Biochemist: The target is DNA ligase from Streptococcus: MYTAIQASKANSAERLLFGLGIRHVGSKASRILLETFHDMMTLSQASQEEIAAIDSLGTVIAQSLHTYFEQEGSQILLAELKEAGVNLDYLGEKVAADAALSGMTVVLTGKLQRLTRTQAKEKLQKLGANVSGSVSKKTDLVVAGADAGSKLTKAQELGIDIRDEDWLDRL

The starting nanobody, numbered sequentially like the target, is: DVQLQASGGGSVQAGGSLRLSCVASQNVKDFISAGWYRQVPGSQRERVALIRRRKIDYAGSVEGRFTISRDNAKNSIYLQMNNLKPEDSAVYYCRALSDLLYWGQGTQVTVSS

Here is the predicted structure of the unmutated complex.
């Protein structure tokens, strides 16, 4: 249980949405919804009409989502997931299918010399990466700057590829 | 520099099989990722399969039919393509990420009805 939760924290939000088990919302619908709304918080606030207007979804799925997200417990759960470091953002399909880091989970750690943390995150996302806050066995790559702490150590223990800012600049 | 040589394409009837091979000039165990992409004229290249340390991803359209594998001893990445369909016809490219992003030359796969 704990290990499965830690491993899922970096997934793109459509994986989380599918995992919630909302009636009539399968994996295809979850992908389409997050491609459209870009993050779970935006999706949770979408109107039933906005959801029903999406071509392949229709009113049944829109009703299921509306019913689910109107429950107070659902909004509390989203807040708790955010506090726990679970990714709520959609990280795919705004990026070319052949982007260098497409489908990869990447963690930034440490101080960078040339890029701010925000600029580095944006570059990684434009390259197709899912940028996560924590290192797990599902992490594909750590980009480490100076004074990288426990995240770098955990990456070394798990045998995860480690690269620096110069490598990122070359992409 | 990494050089990638793709081979194994050809013509096959629907339902048939092909195995693509990609031989690398460096140890394939040192790649952050490696995989296969395909392109139909007039379209963008799309990911078919990607292999990393212990994770493999497939495009939904090929899952269950295609298998990517790595042979460290032969410095090779393979794509076993079973139950081929006409929509699998494309130029297939291998790709590797290491110090830079490297592409192999394409190999044509043509699946006829």
């Amino acid at each position: 249980m704990y290990t499965a939760i830690q491993a899922s924290k970096a997934n793109s939000a459509e994986r989380l949405l599918f995992g919630l088990g909302i009636r009539h919302v399968g994996s295809k619908a979850s992908r389409i919804l997050l491609e459209t709304f870009h993050d779970m918080m935006t999706l949770s606030q979408a109107s039933q009409e906005e959801i029903a207007a999406i071509d392949s979804l229709g009113t049944v799925i829109a009703q299921s989502l509306h019913t689910y997200f109107e429950q107070e417990g659902s909004q509390i759960l989203l807040a708790e997931l955010k506090e726990a470091g679970v990714n709520l953002d959609y990280l795919g399909e705004k990026v070319a299918a052949d982007a260098a880091l497409s489908g990869m989970t990447v963690v930034l750690t440490g101080k960078l010399q040339r890029l701010t943390r925000t600029q580095a995150k944006e570059k990684l996302q434009k390259l197709g990466a899912n940028v996560s806050g924590s290192v797990s066995k599902k992490t594909d790559l750590v980009v480490a700057g100076a004074d990288a702490g426990s995240k770098l150590t955990k990456a070394q223990e798990l045998g995860i590829d480690i690269r620096d800012e110069d490598w990122l600049d070359r992409l | 520099d990494v050089q990638l040589q793709a081979s194994g394409g050809g013509s096959v009837q629907a339902g048939g099989s092909l195995r693509l091979s990609c031989v690398a000039s460096q140890n394939v165990k040192d790649f952050i990722s490696a995989g296969w992409y395909r392109q139909v004229p007039g379209s963008q290249r799309e990911r078919v399969a990607l292999i990393r340390r212990r994770k493999i991803d497939y495009a939904g359209s090929v899952e269950g039919r295609f298998t990517i594998s790595r042979d460290n001893a032969k410095n090779s990445i393979y794509l076993q393509m079973n139950n081929l369909k006409p929509e699998d016809s494309a130029v297939y490219y291998c790709r590797a990420l290491s110090d830079l992003l490297y592409w192999g030359q394409g190999t044509q796969v043509t699946v006829s009805s």

Structural biologist: All structures and outcomes here are computed predictions, with no experiment to confirm them.

Biochemist: What does the first trial, R52M/R54D, do?

Structural biologist: Binder Arg52 forms a salt bridge with target Asp140 and hydrogen-bonds to the Gly103 backbone, while binder Arg54 grazes target Leu158. The variant is a poorer predicted binder. Met52 rests against target Met104 and Asp140, and Asp54 has no steady partner. Binder Lys55 takes over Arg52's polar contacts, apparently without making up for the paired changes.

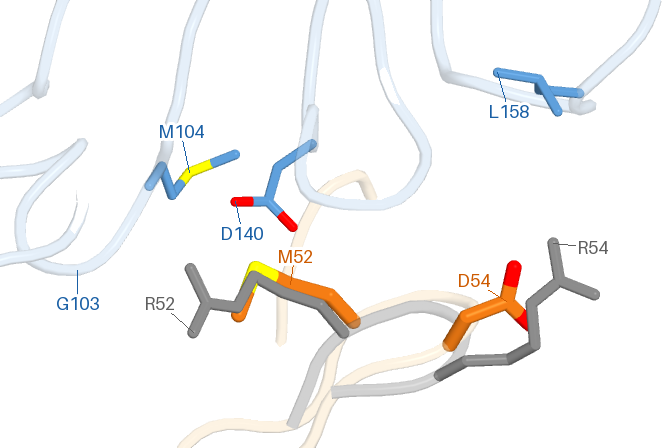
R52M/R54D near target Gly103, Met104, Asp140 and Leu158, with old side chains gray, new ones orange and target residues blue. Only one of the repeated predictions is pictured each time, with dashes for its possible hydrogen bonds; the text follows the consensus of the predictions, so the two can differ.

Biochemist: And F31Y, in CDR1?

Structural biologist: Binder Phe31 has no lasting contact with the target. Predicted binding is essentially unchanged, so the starting sequence remains the working design. Tyr31 only brushes target Asp161, probably too lightly to matter.

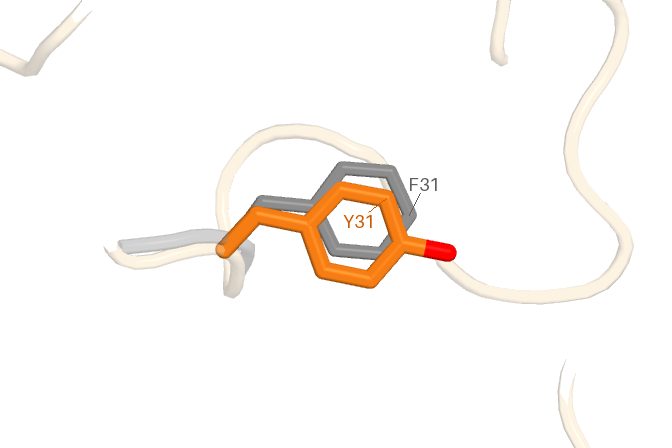
F31Y in overlay, with no target residue close enough to draw.

Biochemist: What about R95Y/D99L in CDR3?

Structural biologist: Binder Arg95 hydrogen-bonds to the backbone of target Asp98, Ala99 and Ala100, and binder Asp99 skims target Trp167. This is a far poorer predicted binder. No reliable pose emerges. Tyrosine cannot reproduce arginine's fan of hydrogen-bond donors, a plausible cause, though D99L may contribute.

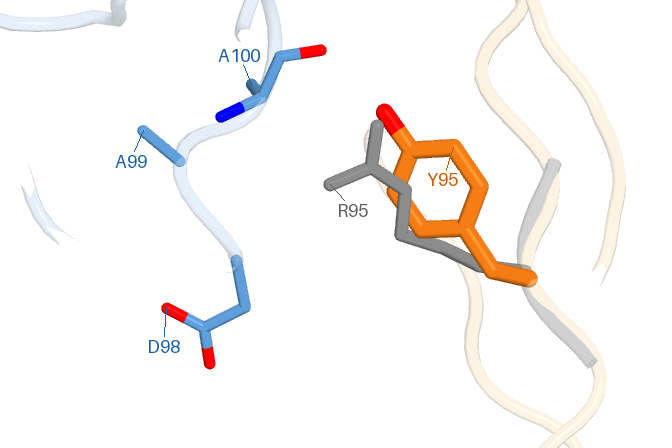
R95Y overlaid on the earlier pose, beside target Asp98, Ala99 and Ala100.

Biochemist: How does D57Q fare?

Structural biologist: Binder Asp57, in CDR2, lacks a steady target partner. The variant is a comparable predicted binder and is not kept. Gln57 just reaches target Gly103, suggesting a peripheral position.

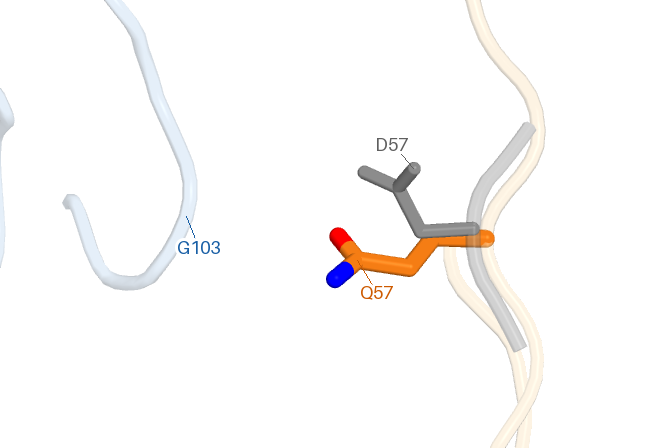
D57Q beside target Gly103.

Biochemist: What happens with L50F/L101F?

Structural biologist: Binder Leu50 grazes target Ser102, and binder Leu101 sits against target Ala100. The pair makes a poorer predicted binder. Phe50 meets target Met104, and Phe101 adds target Leu101 and Leu171, but the pose shifts. Binder Arg45 loses its salt bridge to target Asp98, and binder Arg95 its bonds to target Ala99 and Ala100. The bulkier rings seem to gain packing at the expense of polar anchoring.

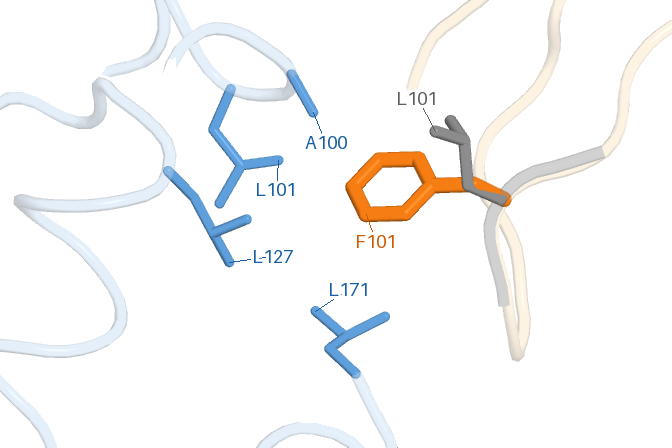
L101F in overlay, among target Ala100, Leu101, Leu127 and Leu171.

Biochemist: And K55R?

Structural biologist: In the working design, Lys55 of CDR2 makes no consistent target contact. The mutation yields a better predicted binder and is carried forward. Arg55 forms a salt bridge with target Asp140, lies against Lys138 and hydrogen-bonds to its backbone. Elsewhere, binder Ser33 now meets target Met104. Arginine's longer reach and broad charged tip probably let it engage both the carboxylate and the backbone.

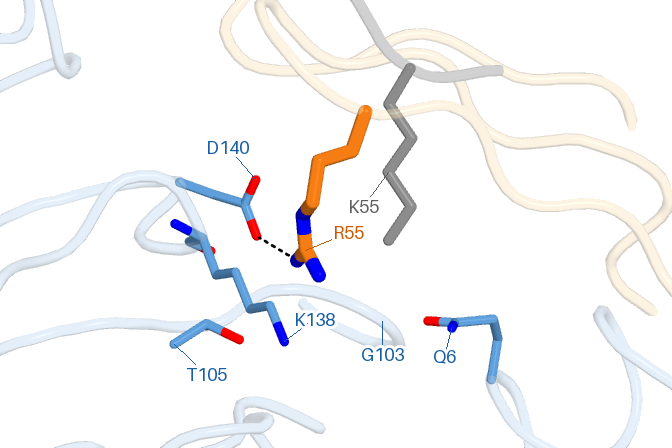
K55R with target Gly103, Thr105, Lys138 and Asp140.

Biochemist: What comes of Y58L/L97Y?

Structural biologist: Binder Tyr58 has no stable target contact, whereas Leu97 of CDR3 leans on target Trp167. The result is a much poorer predicted binder. It cannot be placed with confidence. Tyrosine may fit badly in leucine's nonpolar niche, although losing Tyr58 could also unsettle the nanobody.

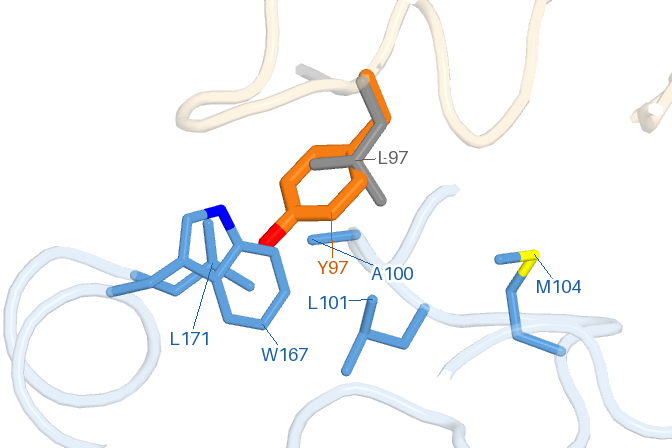
L97Y overlaid on the earlier pose, among target Leu101, Met104, Trp167 and Leu171.

Biochemist: And the isomer swaps, L97I/L101I?

Structural biologist: These binder leucines touch target Trp167 and Ala100, respectively. Exchanging both gives a far poorer predicted binder. With no trustworthy pose, I can only infer that branching nearer the backbone spoils the fit at one or both sites.

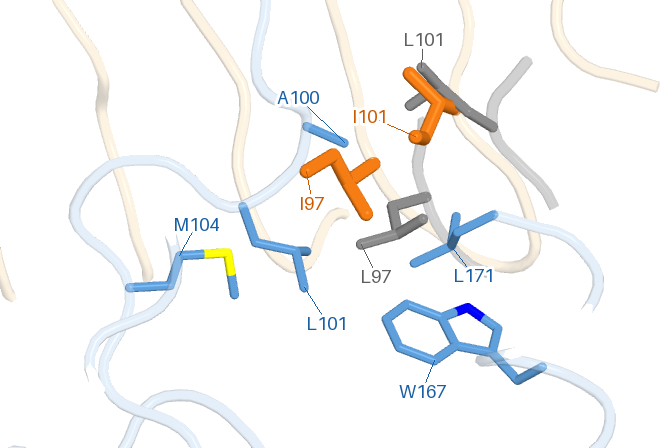
L97I/L101I with target Ala100, Leu101, Met104, Trp167 and Leu171.

Biochemist: How about I32N/D57E?

Structural biologist: Binder Ile32 nestles against target Asp161, Arg163 and Trp167, and binder Asp57 now brushes target Gly103. This variant is a much poorer predicted binder. Asn32 hydrogen-bonds to Asp161 and Arg163 but leaves Trp167, Glu57 finds no steady partner, and binder Arg45 loses its salt bridge. The new hydrogen bonds may not repay the lost nonpolar packing, though neither mutation is isolated.

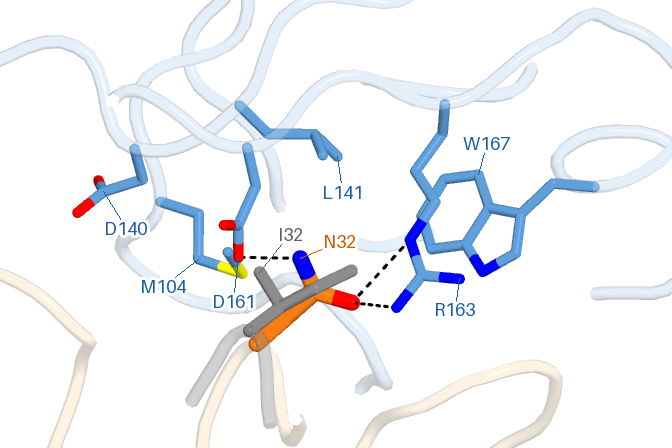
I32N near target Asp161, Arg163 and Trp167.

Biochemist: What does R53K/L100R do?

Structural biologist: Binder Arg53 forms a salt bridge with target Asp161, while binder Leu100 lightly touches target Arg170. Together the mutations produce a better predicted binder, which becomes the working design. Lys53 keeps the salt bridge, and Arg100 grazes target Leu171. Such similar contacts do not explain the gain.

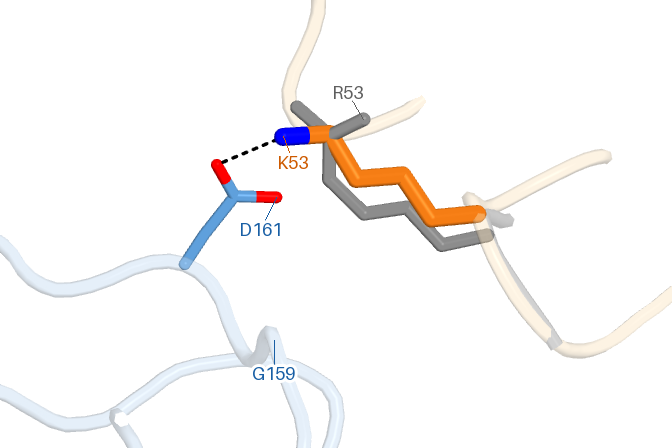
R53K beside target Gly159 and Asp161.

Biochemist: And S33A/S98G?

Structural biologist: Binder Ser33 lies against target Met104, and binder Ser98 hydrogen-bonds through its backbone to target Trp167. The variant is a better predicted binder, so both mutations stay. Both contacts persist. Alanine may suit the nonpolar methionine, and glycine may relax CDR3, but their contributions cannot be separated.

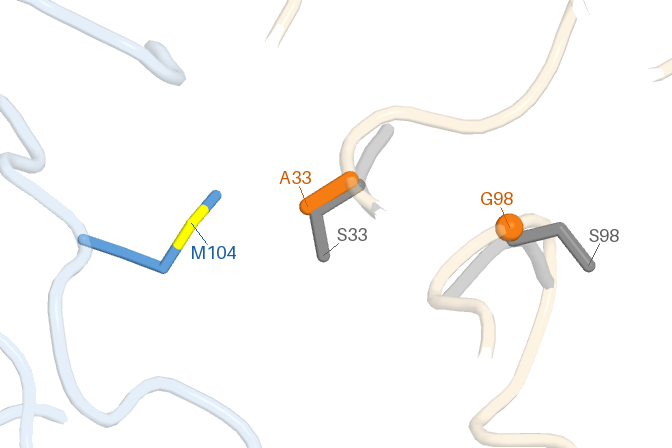
S33A/S98G with target Met104.

Biochemist: Where does R52Y/L97I lead?

Structural biologist: Binder Arg52 engages target Gly103, Met104 and Asp140, and binder Leu97 still rests on target Trp167. Replacing them leaves a far poorer predicted binder. Tyr52 retains only Met104, while Ile97 meets target Leu101 instead of Trp167. Losing the charge pair and the tryptophan contact could both matter.

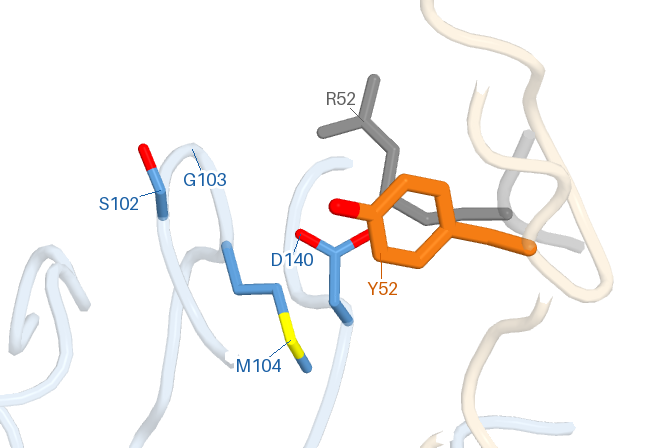
R52Y near target Ser102, Gly103, Met104 and Asp140.

Biochemist: What about I32P?

Structural biologist: Binder Ile32 spans target Asp161, Arg163 and Trp167. With proline there, the nanobody is a poorer predicted binder. Pro32 keeps Asp161 and Arg163 but, like asparagine, misses Trp167, suggesting that reaching this ring matters.

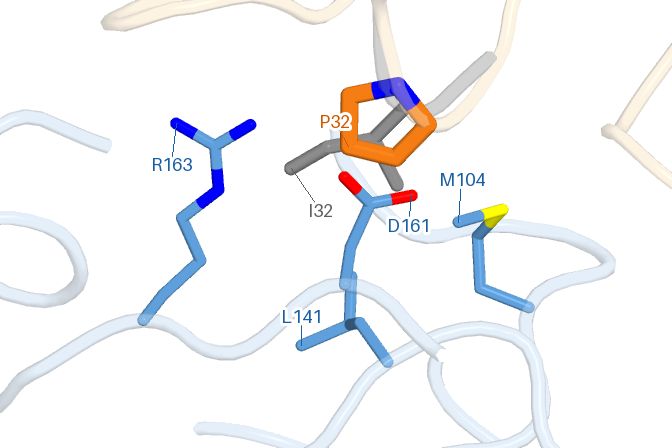
I32P in overlay, with target Met104, Leu141, Asp161 and Arg163.

Biochemist: How does L50K/L97N turn out?

Structural biologist: Binder Leu50 now sits against target Gly103, and binder Leu97 against target Trp167. A much poorer predicted binder results. It adopts a different pose, with Lys50 pairing with target Asp140, and Asn97 touching target Met104 and bonding to the Ala100 and Ser102 backbone. These polar contacts apparently cannot replace the leucines' packing.

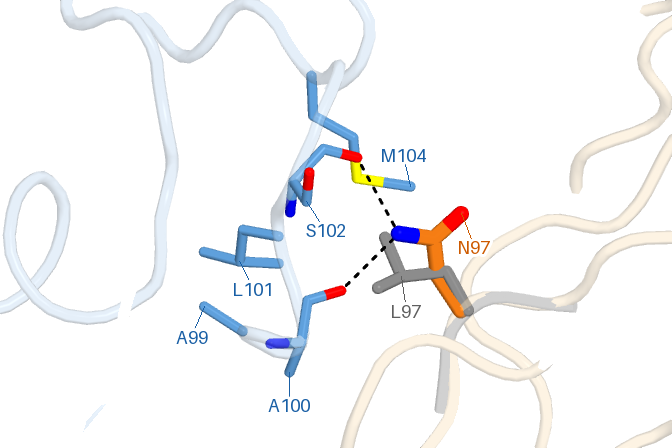
L97N in overlay, near target Ala100, Ser102 and Met104.

Biochemist: And L97K alone?

Structural biologist: This again replaces the binder leucine on target Trp167. The variant is a far poorer predicted binder. Its placement is uncertain, but burying a charge among nonpolar side chains is probably costly.

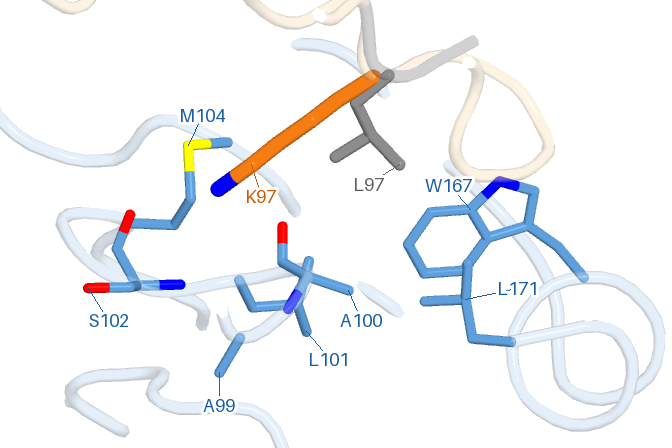
L97K overlaid on the earlier pose, among target Leu101, Met104, Trp167 and Leu171.

Biochemist: What does D30M do?

Structural biologist: Binder Asp30, in CDR1, only skims target Arg163. Predicted binding stays about level, and the mutation is not adopted. Met30 makes the same glancing contact, so its chemistry probably counts for little.

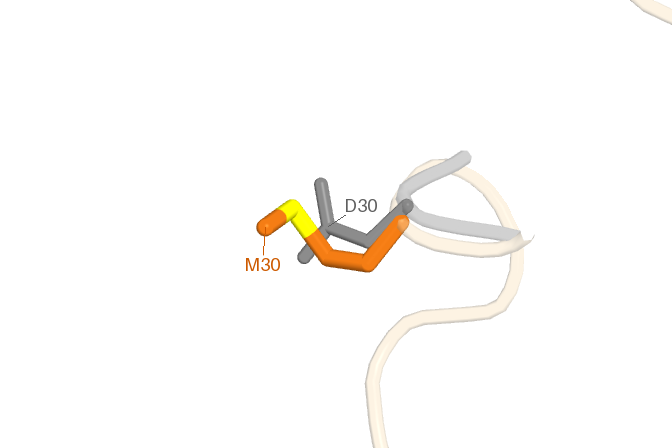
D30M, with no target residue near enough to show.

Biochemist: And L97M?

Structural biologist: Binder Leu97's partner is still target Trp167. Methionine makes a poorer predicted binder. Met97 keeps Trp167 and adds target Leu101, and binder Arg47 gains a salt bridge to target Asp55, so the contacts do not explain the decline. Perhaps the flexible chain fits less snugly than leucine.

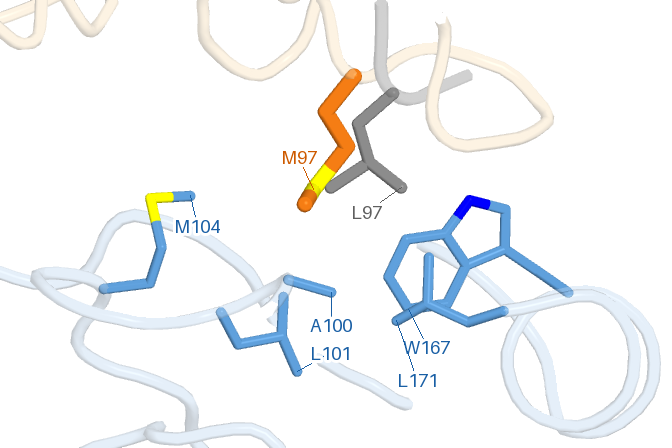
L97M among target Ala100, Leu101, Met104, Trp167 and Leu171.

Biochemist: Which design is best overall?

Structural biologist: The working design carrying S33A/R53K/K55R/S98G/L100R is a far better predicted binder than the start, with a confidently modelled interface. Its sequence is: DVQLQASGGGSVQAGGSLRLSCVASQNVKDFIAAGWYRQVPGSQRERVALIRKRRIDYAGSVEGRFTISRDNAKNSIYLQMNNLKPEDSAVYYCRALGDRLYWGQGTQVTVSS

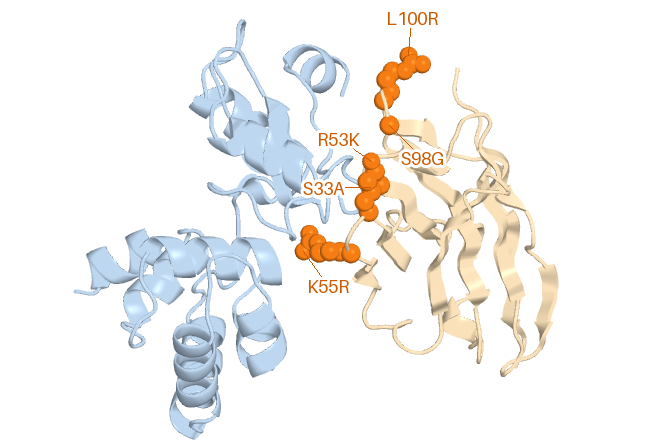
The whole final complex, with the target pale blue, the binder pale orange and side chains that differ from the start as orange spheres.

Biochemist: So what does this target want from a binder?

Structural biologist: The predictions favor positive side chains facing the target's aspartates: binder Arg45 at Asp98, Arg52 and Arg55 at Asp140, and Lys53 at Asp161. They also favor keeping binder Arg95 to grip the target backbone from Asp98 to Ala100, with binder Tyr37, Leu101 and Trp103 packed along that loop.

Around target Trp167, they favor nonpolar side chains of a particular shape, isoleucine at binder position 32 and leucine at 97. Every variant that replaces Leu97 fares worse, even with methionine. Small residues, alanine at 33 and glycine at 98, are favored as a pair, as is Arg100 together with Lys53.

The predictions argue against a charge at binder position 97, proline at 32, aromatic rings at 50 and 101 together, and combinations that remove Arg52 or Arg95.